A nanobody against a bacterial cupin domain

A tyrosine at the end of a run of three aromatic residues marked out the binding site on our target, a bacterial cupin type-2 domain-containing protein. Acidic residues flanked that run in a loop, and nearby strands offered phenylalanines, a lysine and a glutamate.

The target sequence was: MTNSLIRNLFQLIPSSLPHEVFETLAETSTIKIERIISKGHHSPENFWYDQEQTEWVLLLKGQAHLEFEQGIIELNPGDYLTIAAHQKHRVAWTTPEQETLWLVVFYDEGYQLKAGQI

The starting nanobody was: QVQLQESGGGLVQPGGSLRLSCAASGFTGSSYQMSWVRQAPGEGREWVSSINSYKDSPWYADSVKGRFTIARDNVKNTLYLLMDSLKSDDTAVYYCAKPERGRSPDGPGYWGQGTQVTVSS

Backbone model:
Amino acid sequence: MTNSLIRNLFQLIPSSLPHEVFETLAETSTIKIERIISKGHHSPENFWYDQEQTEWVLLLKGQAHLEFEQGIIELNPGDYLTIAAHQKHRVAWTTPEQETLWLVVFYDEGYQLKAGQI
Amino acid sequence: QVQLQESGGGLVQPGGSLRLSCAASGFTGSSYQMSWVRQAPGEGREWVSSINSYKDSPWYADSVKGRFTIARDNVKNTLYLLMDSLKSDDTAVYYCAKPERGRSPDGPGYWGQGTQVTVSS
């Protein structure tokens, strides 16, 4: 195996981030894995997202606030959670002081699974 | 494969009304979010309104709440924006969008070509 087969989520971070950067790392018809890079970016007021797939979210670097209808959750490096399908959410804040690196996995729960309880 | 085409823009006087339409095709799934986003000259994109076919309750930016109504016709697969009490500040290109990720209105997703709305006396 050559060195070109290894990728590092902490490398190749753009020096300018006028917008969040979304990079697909792997994808099938039912799963999508992305790296997201933020620096001070956040959702507009009242902007909610309601999605068909379940989203597993891990914060690798930086700091962020996710907002749900029930309240705000602070994420620090190493924190992860699952956002159930159709659970409204938004990014309330990401630190402007450094890059925030997110690893997200979108997937279907399958025929007999129910939406998550978080 | 996903295609979005807006129509219904035009020139109106302040206080007037318009109905925008967005013909949509190529979608898979049954419970996805659709949005209207606008861009005034020299400005960034501004989210206007969203609706998800999974829920009946649309949601709106504060700047248009009470004046604009988003609606969807599932038989025609068409998204509408009913705009009443138009103001000069509503002058913009209006885009229909299907966002793929829930971060900001200008993130990944599908966009139409836009339709111009001009509110001028």

All structures, and all verdicts on whether a substitution strengthened, weakened or preserved binding, came from computation rather than measurement. Residues were numbered sequentially along each chain, not by an antibody scheme.

In the starting model, that tyrosine, Tyr49, lay against the binder's Gln33 in CDR1 and Pro99 in CDR3, while CDR2 met the target's Trp48, Asp50 and His86. Each trial altered the best design so far, which I will call the working design.

Trial 1 changed Gly29 to Ser in CDR1, with Pro99 to Gln and Arg101 to Pro in CDR3, and was favored by the calculation. Arg101 had formed a salt bridge with the target's Glu34, but close to the like charge of Lys32. Proline kept only the contact with target Phe106, Gln99 moved from Tyr49 to Phe47, and Ser29 made no lasting contact. The pose shifted, letting the binder's Gly102 backbone hydrogen-bond to Tyr49, so the gain may have come from the rearrangement as a whole. This became the working design.

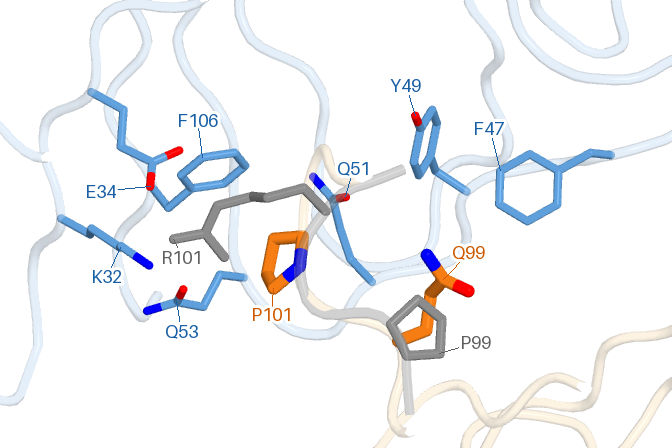
Arg101 to Pro and Pro99 to Gln, with old side chains gray, new ones orange, and target residues including Lys32, Glu34, Phe47 and Phe106 blue. Only one of the repeated predictions is pictured each time, with dashes for its possible hydrogen bonds; the text counts only contacts that most of the models share.

Trial 2, Trp59 to Ile in CDR2 with Gly102 to Leu and Pro105 to Leu in CDR3, was predicted to bind much more weakly. No reliable complex emerged, leaving only the old contacts to reason from. Trp59 had covered the target's Trp48, Asp50 and Lys88, a broad surface for isoleucine, and a side chain at 102 may have crowded the backbone's approach to Tyr49.

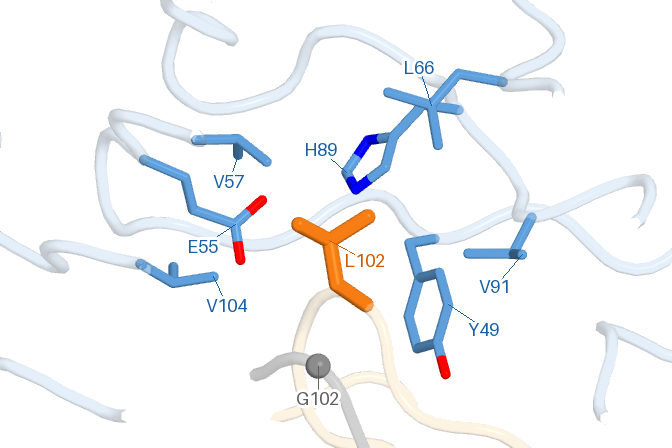
Gly102 to Leu, with target Tyr49, Glu55 and His89.

Trial 3 combined Tyr54 to Arg in CDR2 with Pro101 to Ser and Pro105 to Ile, and the calculation strongly disfavored it. Its placement was uncertain. Tyr54 had rested on the target's His86, Pro101 on Phe106, and Pro105 on Pro44 and Phe47. Because proline restricts the backbone, losing both may also have loosened CDR3.

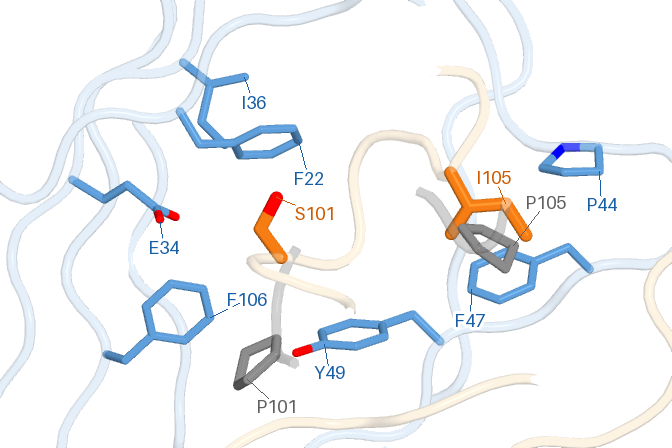
Pro101 to Ser and Pro105 to Ile, with target Pro44, Phe47 and Phe106.

In trial 4, Ser50 to Gly in CDR2, Arg103 to Gly and Pro105 to Arg were predicted to be highly deleterious, with no dependable pose. Ser50 had only grazed the target's Phe47, but Arg103 had lain against Phe22 and by now held the salt bridge to Glu34. Glycine could supply neither of those interactions.

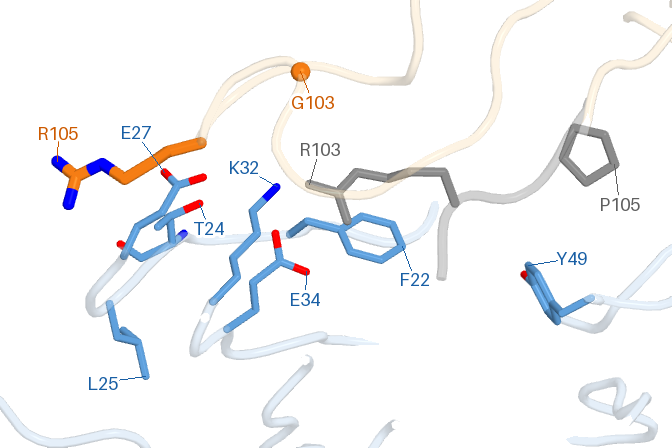
Pro105 to Arg and Arg103 to Gly overlaid on the earlier pose, with target Phe22, Lys32 and Glu34.

Trial 5 changed Pro101 to Met and Ser104 to Leu in CDR3, and was predicted to bind more tightly. Methionine kept the target's Phe106 and reached Gln51 and Gln53. Where serine had skimmed Pro44 and Tyr49, leucine settled against His42 and Ser43. The binder's Gly102 also gained a backbone hydrogen bond to Gln51. The longer nonpolar side chains probably filled unused space, and both were carried forward.

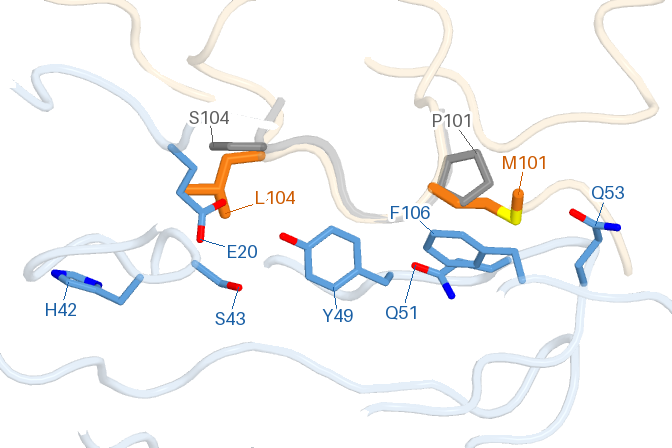
Pro101 to Met and Ser104 to Leu, with target His42, Ser43, Gln51, Gln53 and Phe106.

Trial 6, Ser31 to Gly in CDR1 and Leu104 to Ile, was strongly disfavored, and the binder could not be placed reliably. Ser31 had only brushed the target's Glu52. Isoleucine, branching nearer the backbone, may have fitted His42 and Ser43 poorly, or glycine may have made CDR1 too flexible.

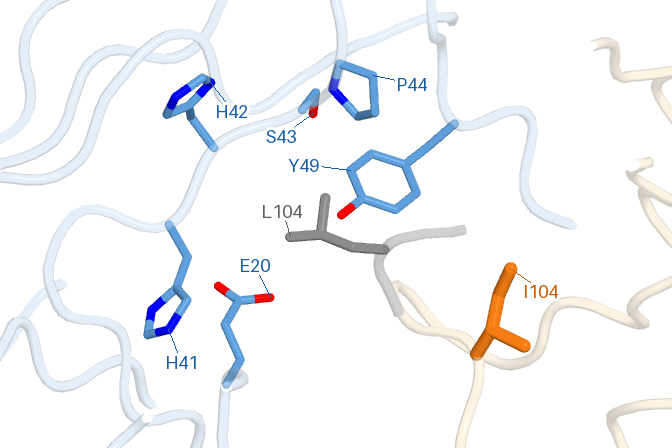
Leu104 to Ile overlaid on the earlier pose, with target Glu20, His42 and Ser43.

Trial 7 made three CDR3 substitutions, Met101 to Arg, Arg103 to Phe and Leu104 to Ser, and predicted binding fell sharply. No clear pose was found. The set removed the recently added nonpolar side chains, and phenylalanine had no charge with which to pair with the target's Glu34.

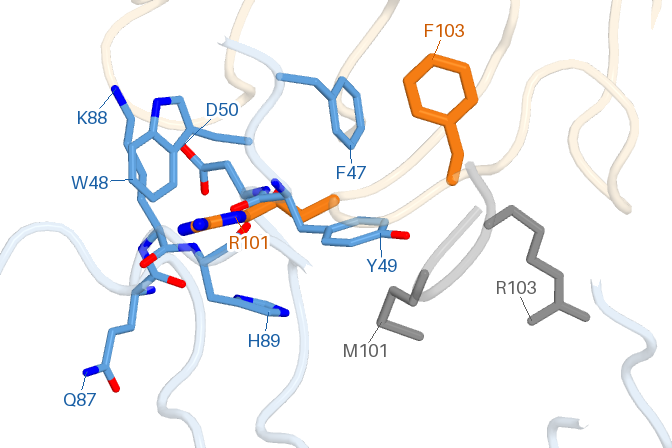
Met101 to Arg and Arg103 to Phe overlaid on the earlier pose, with target Phe47, Trp48 and Tyr49.

Trial 8 joined Tyr32 to Pro and Gln33 to Lys in CDR1 with Asp106 to Asn in CDR3. The calculation disfavored it heavily and left the pose unresolved. Tyr32 and Asp106 had been marginal contacts, but Gln33 had hydrogen-bonded to the target backbone at Trp48 and Asp50. An amide can both donate and accept such bonds, whereas lysine only donates, which may explain part of the loss.

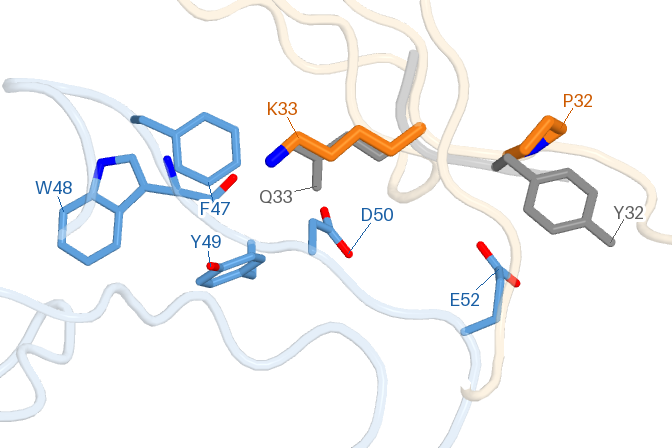
Gln33 to Lys and Tyr32 to Pro overlaid on the earlier pose, with target Trp48, Asp50 and Glu52.

With Met101 to Arg, Leu104 to Thr and Pro105 to Ile, trial 9 was predicted to bind far more weakly. Arg101 left the target's Gln51, Gln53 and Phe106 for Phe22 and a salt bridge with Glu34, again near Lys32. Thr104 met His41 and His42, while Ile105 retained Pro44 and Phe47. In the binder's framework, Trp47 lost target Pro44 and Asp62 lost its hydrogen bond to Asn46. The new contacts apparently did not repay these losses.

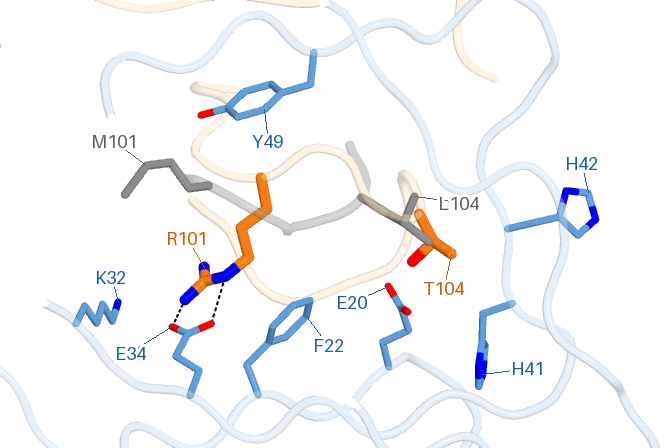
Met101 to Arg and Leu104 to Thr, with target Phe22, Lys32, Glu34, His41 and His42.

Trial 10, Tyr54 to Phe and Pro105 to Ala, was predicted to be severely deleterious and gave no trustworthy complex. The first substitution removed just a hydroxyl from the ring beside target His86; the second removed the ring lying on Pro44 and Phe47. The proline seemed the likelier cause, though the two were not separated.

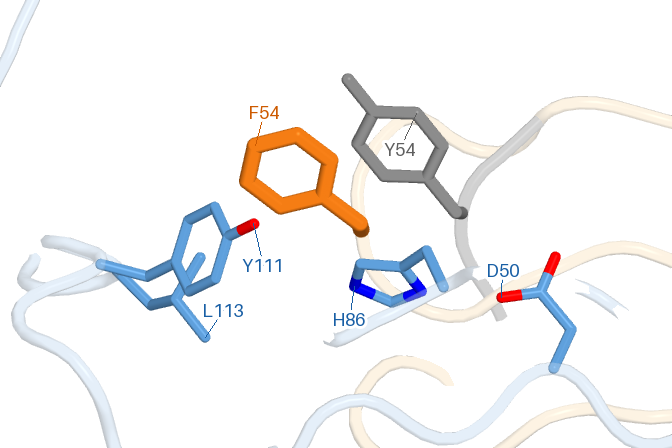
Tyr54 to Phe, with target Asp50 and His86.

Trial 11 brought Tyr54 to Arg, Met101 to Ser and, late in CDR3, Pro108 to Leu, and was strongly disfavored. Arg54 still met the target's His86. Ser101 kept Phe106 but no longer reached Gln51 or Gln53, and Leu108 gave up proline's contact with His19. Thinner packing by CDR3 was a plausible reason.

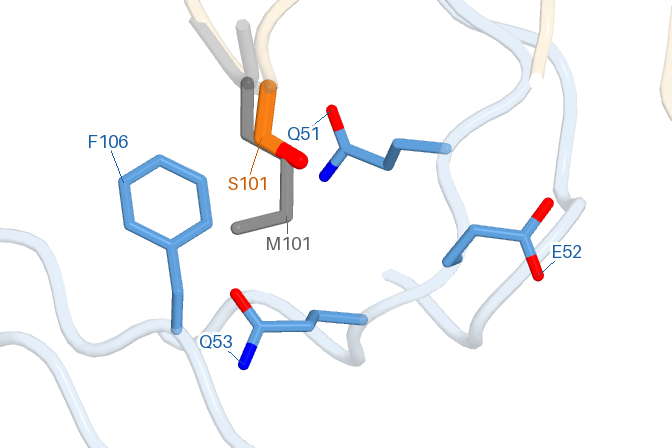
Met101 to Ser, with target Gln51, Gln53 and Phe106.

For trial 12, Met101 to Ile and Gly102 to Glu, the prediction was much weaker binding, without a settled pose. Isoleucine lacks methionine's reach, and glutamate added bulk and charge where the binder's backbone had bonded to target Tyr49 and Gln51. Either could have displaced the loop.

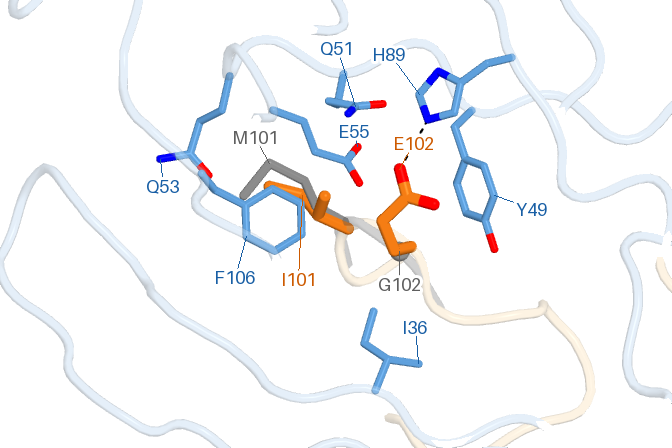
Met101 to Ile and Gly102 to Glu, with target Tyr49, Gln51, Glu55 and Phe106.

Trial 13 changed Tyr54 to Phe, Trp59 to Leu and Pro108 to Glu, and was disfavored by a wide margin. The model was too uncertain to read. In the working design, Trp59 had spanned the target's Phe47, Trp48 and Lys88, and Pro108 had touched His19. Leucine probably could not replace so large a ring.

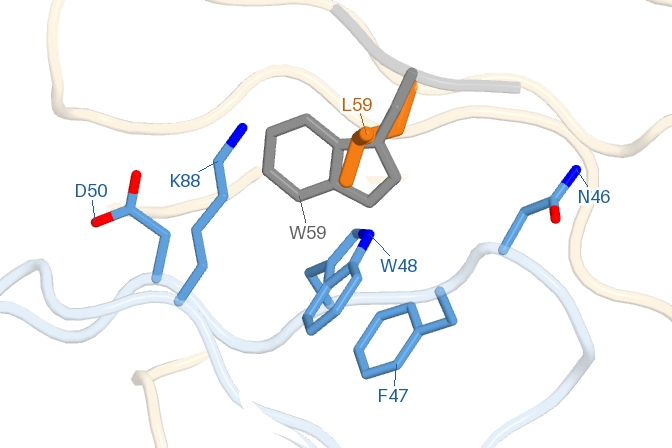
Trp59 to Leu overlaid on the earlier pose, with target Phe47, Trp48 and Lys88.

Trial 14 introduced aromatics through Asn52 to Phe in CDR2, Arg103 to Tyr and Leu104 to Phe. It was predicted to be highly deleterious, and no convincing arrangement appeared. The rings could not reproduce Asn52's side-chain hydrogen bonding to target Asp50 or Arg103's salt bridge to Glu34, suggesting that these acids needed their partners.

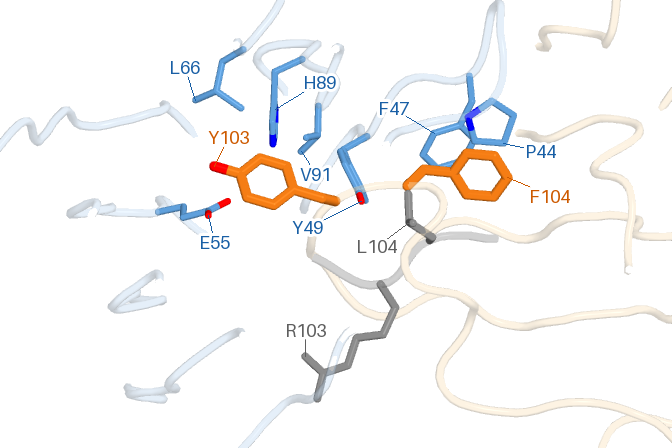
Arg103 to Tyr and Leu104 to Phe overlaid on the earlier pose, with target Pro44, Phe47 and Tyr49.

Trial 15 changed Ser31 to Lys in CDR1, with Lys55 to Gly and Ser57 to Arg in CDR2, and was predicted to be beneficial. Position 31 still only brushed the target's Glu52, position 55 remained without a stable partner, and Arg57 came just within reach of target Lys88. These contacts did not explain the gain. All three substitutions entered the working design.

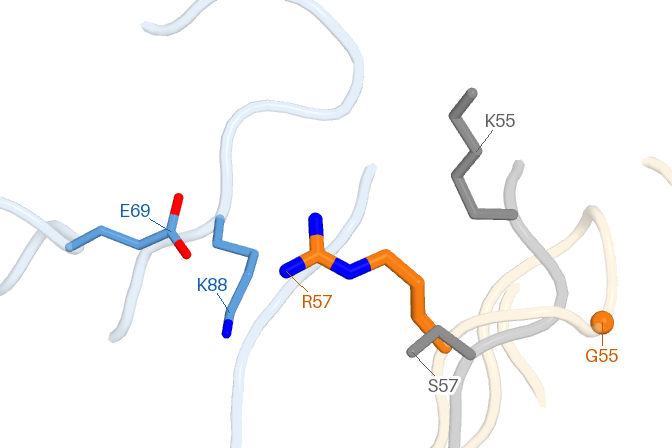
Ser57 to Arg and Lys55 to Gly, with target Glu69 and Lys88.

Trial 16, Leu104 to Ser and Pro108 to Leu, was predicted to bind more weakly. Leu104 had nestled against the target's Glu20, His42 and Ser43, whereas serine merely skimmed Pro44 and Tyr49. Position 108 traded His19 for a glancing touch on Glu20. Lost packing at either position could have been responsible.

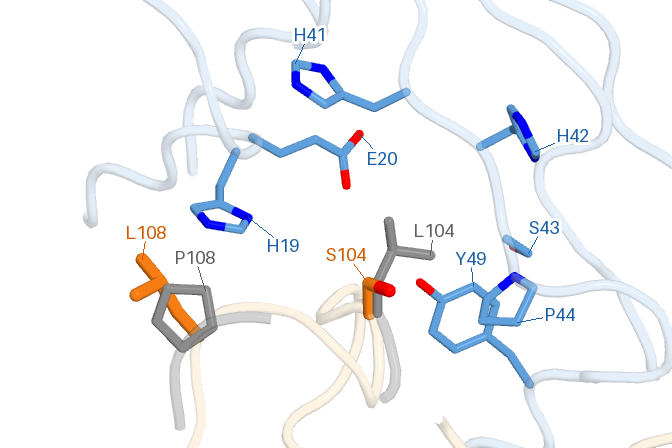
Leu104 to Ser and Pro108 to Leu, with target His19, Glu20, His42 and Ser43.

Trial 17 combined Arg57 to Glu, Met101 to Arg and Arg103 to Ile, and the calculation disfavored it. Glu57 formed a salt bridge with the target's Lys88, though near the like-charged Asp50, and Arg101 formed one with Glu55. However, Ile103 lost Phe22 and Glu34, the binder's Gly102 lost its bond to Gln51, and Leu104 moved from His42 and Ser43 to Phe47. The new charge pairs seemingly failed to offset a rearranged CDR3.

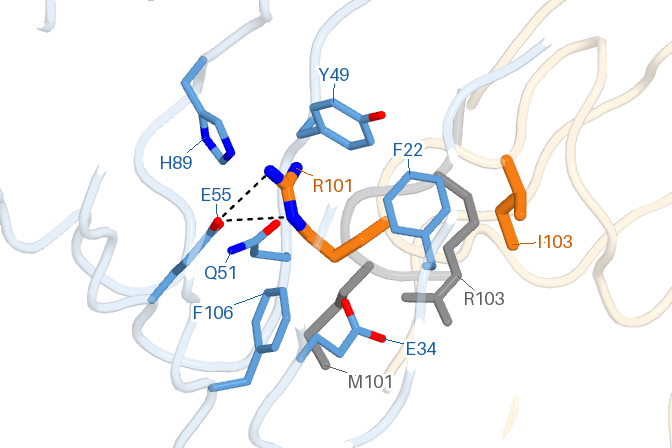
Met101 to Arg and Arg103 to Ile, with target Phe22, Glu34, Glu55 and Phe106.

The best design overall came from trial 15 and carried Ser29, Lys31, Gly55, Arg57, Gln99, Met101 and Leu104. It was predicted to bind far more tightly than the start, with moderate confidence in the modelled interface.

Its sequence was: QVQLQESGGGLVQPGGSLRLSCAASGFTSSKYQMSWVRQAPGEGREWVSSINSYGDRPWYADSVKGRFTIARDNVKNTLYLLMDSLKSDDTAVYYCAKQEMGRLPDGPGYWGQGTQVTVSS

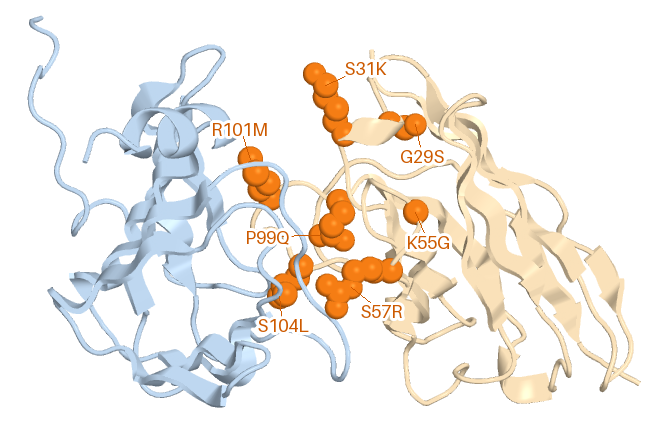
The final complex, with the target pale blue, the binder pale orange, and side chains that differ from the start as orange spheres.

So what did this target want? Substitutions always came in groups, so each preference remained an inference. Along the target's aromatic loop, the predictions favored a binder with tryptophans at 47 and 59, an amide at 33 to bond with the backbone, and a small polar residue at 52 beside target Asp50. They also favored keeping Tyr54 against target His86.

In CDR3, they favored a long, flexible, uncharged methionine at 101 against the target's Gln51, Gln53 and Phe106, glycine at 102 for a close backbone approach, and arginine at 103 for Phe22 and Glu34. Leucine suited 104, beside target His42 and Ser43, and prolines suited 105 and 108, against Phe47 and His19 respectively. The predictions argued against adding a side chain at 102, shrinking Trp59, replacing Arg103 or Pro105, and trading the packing of Met101 and Leu104 for new salt bridges.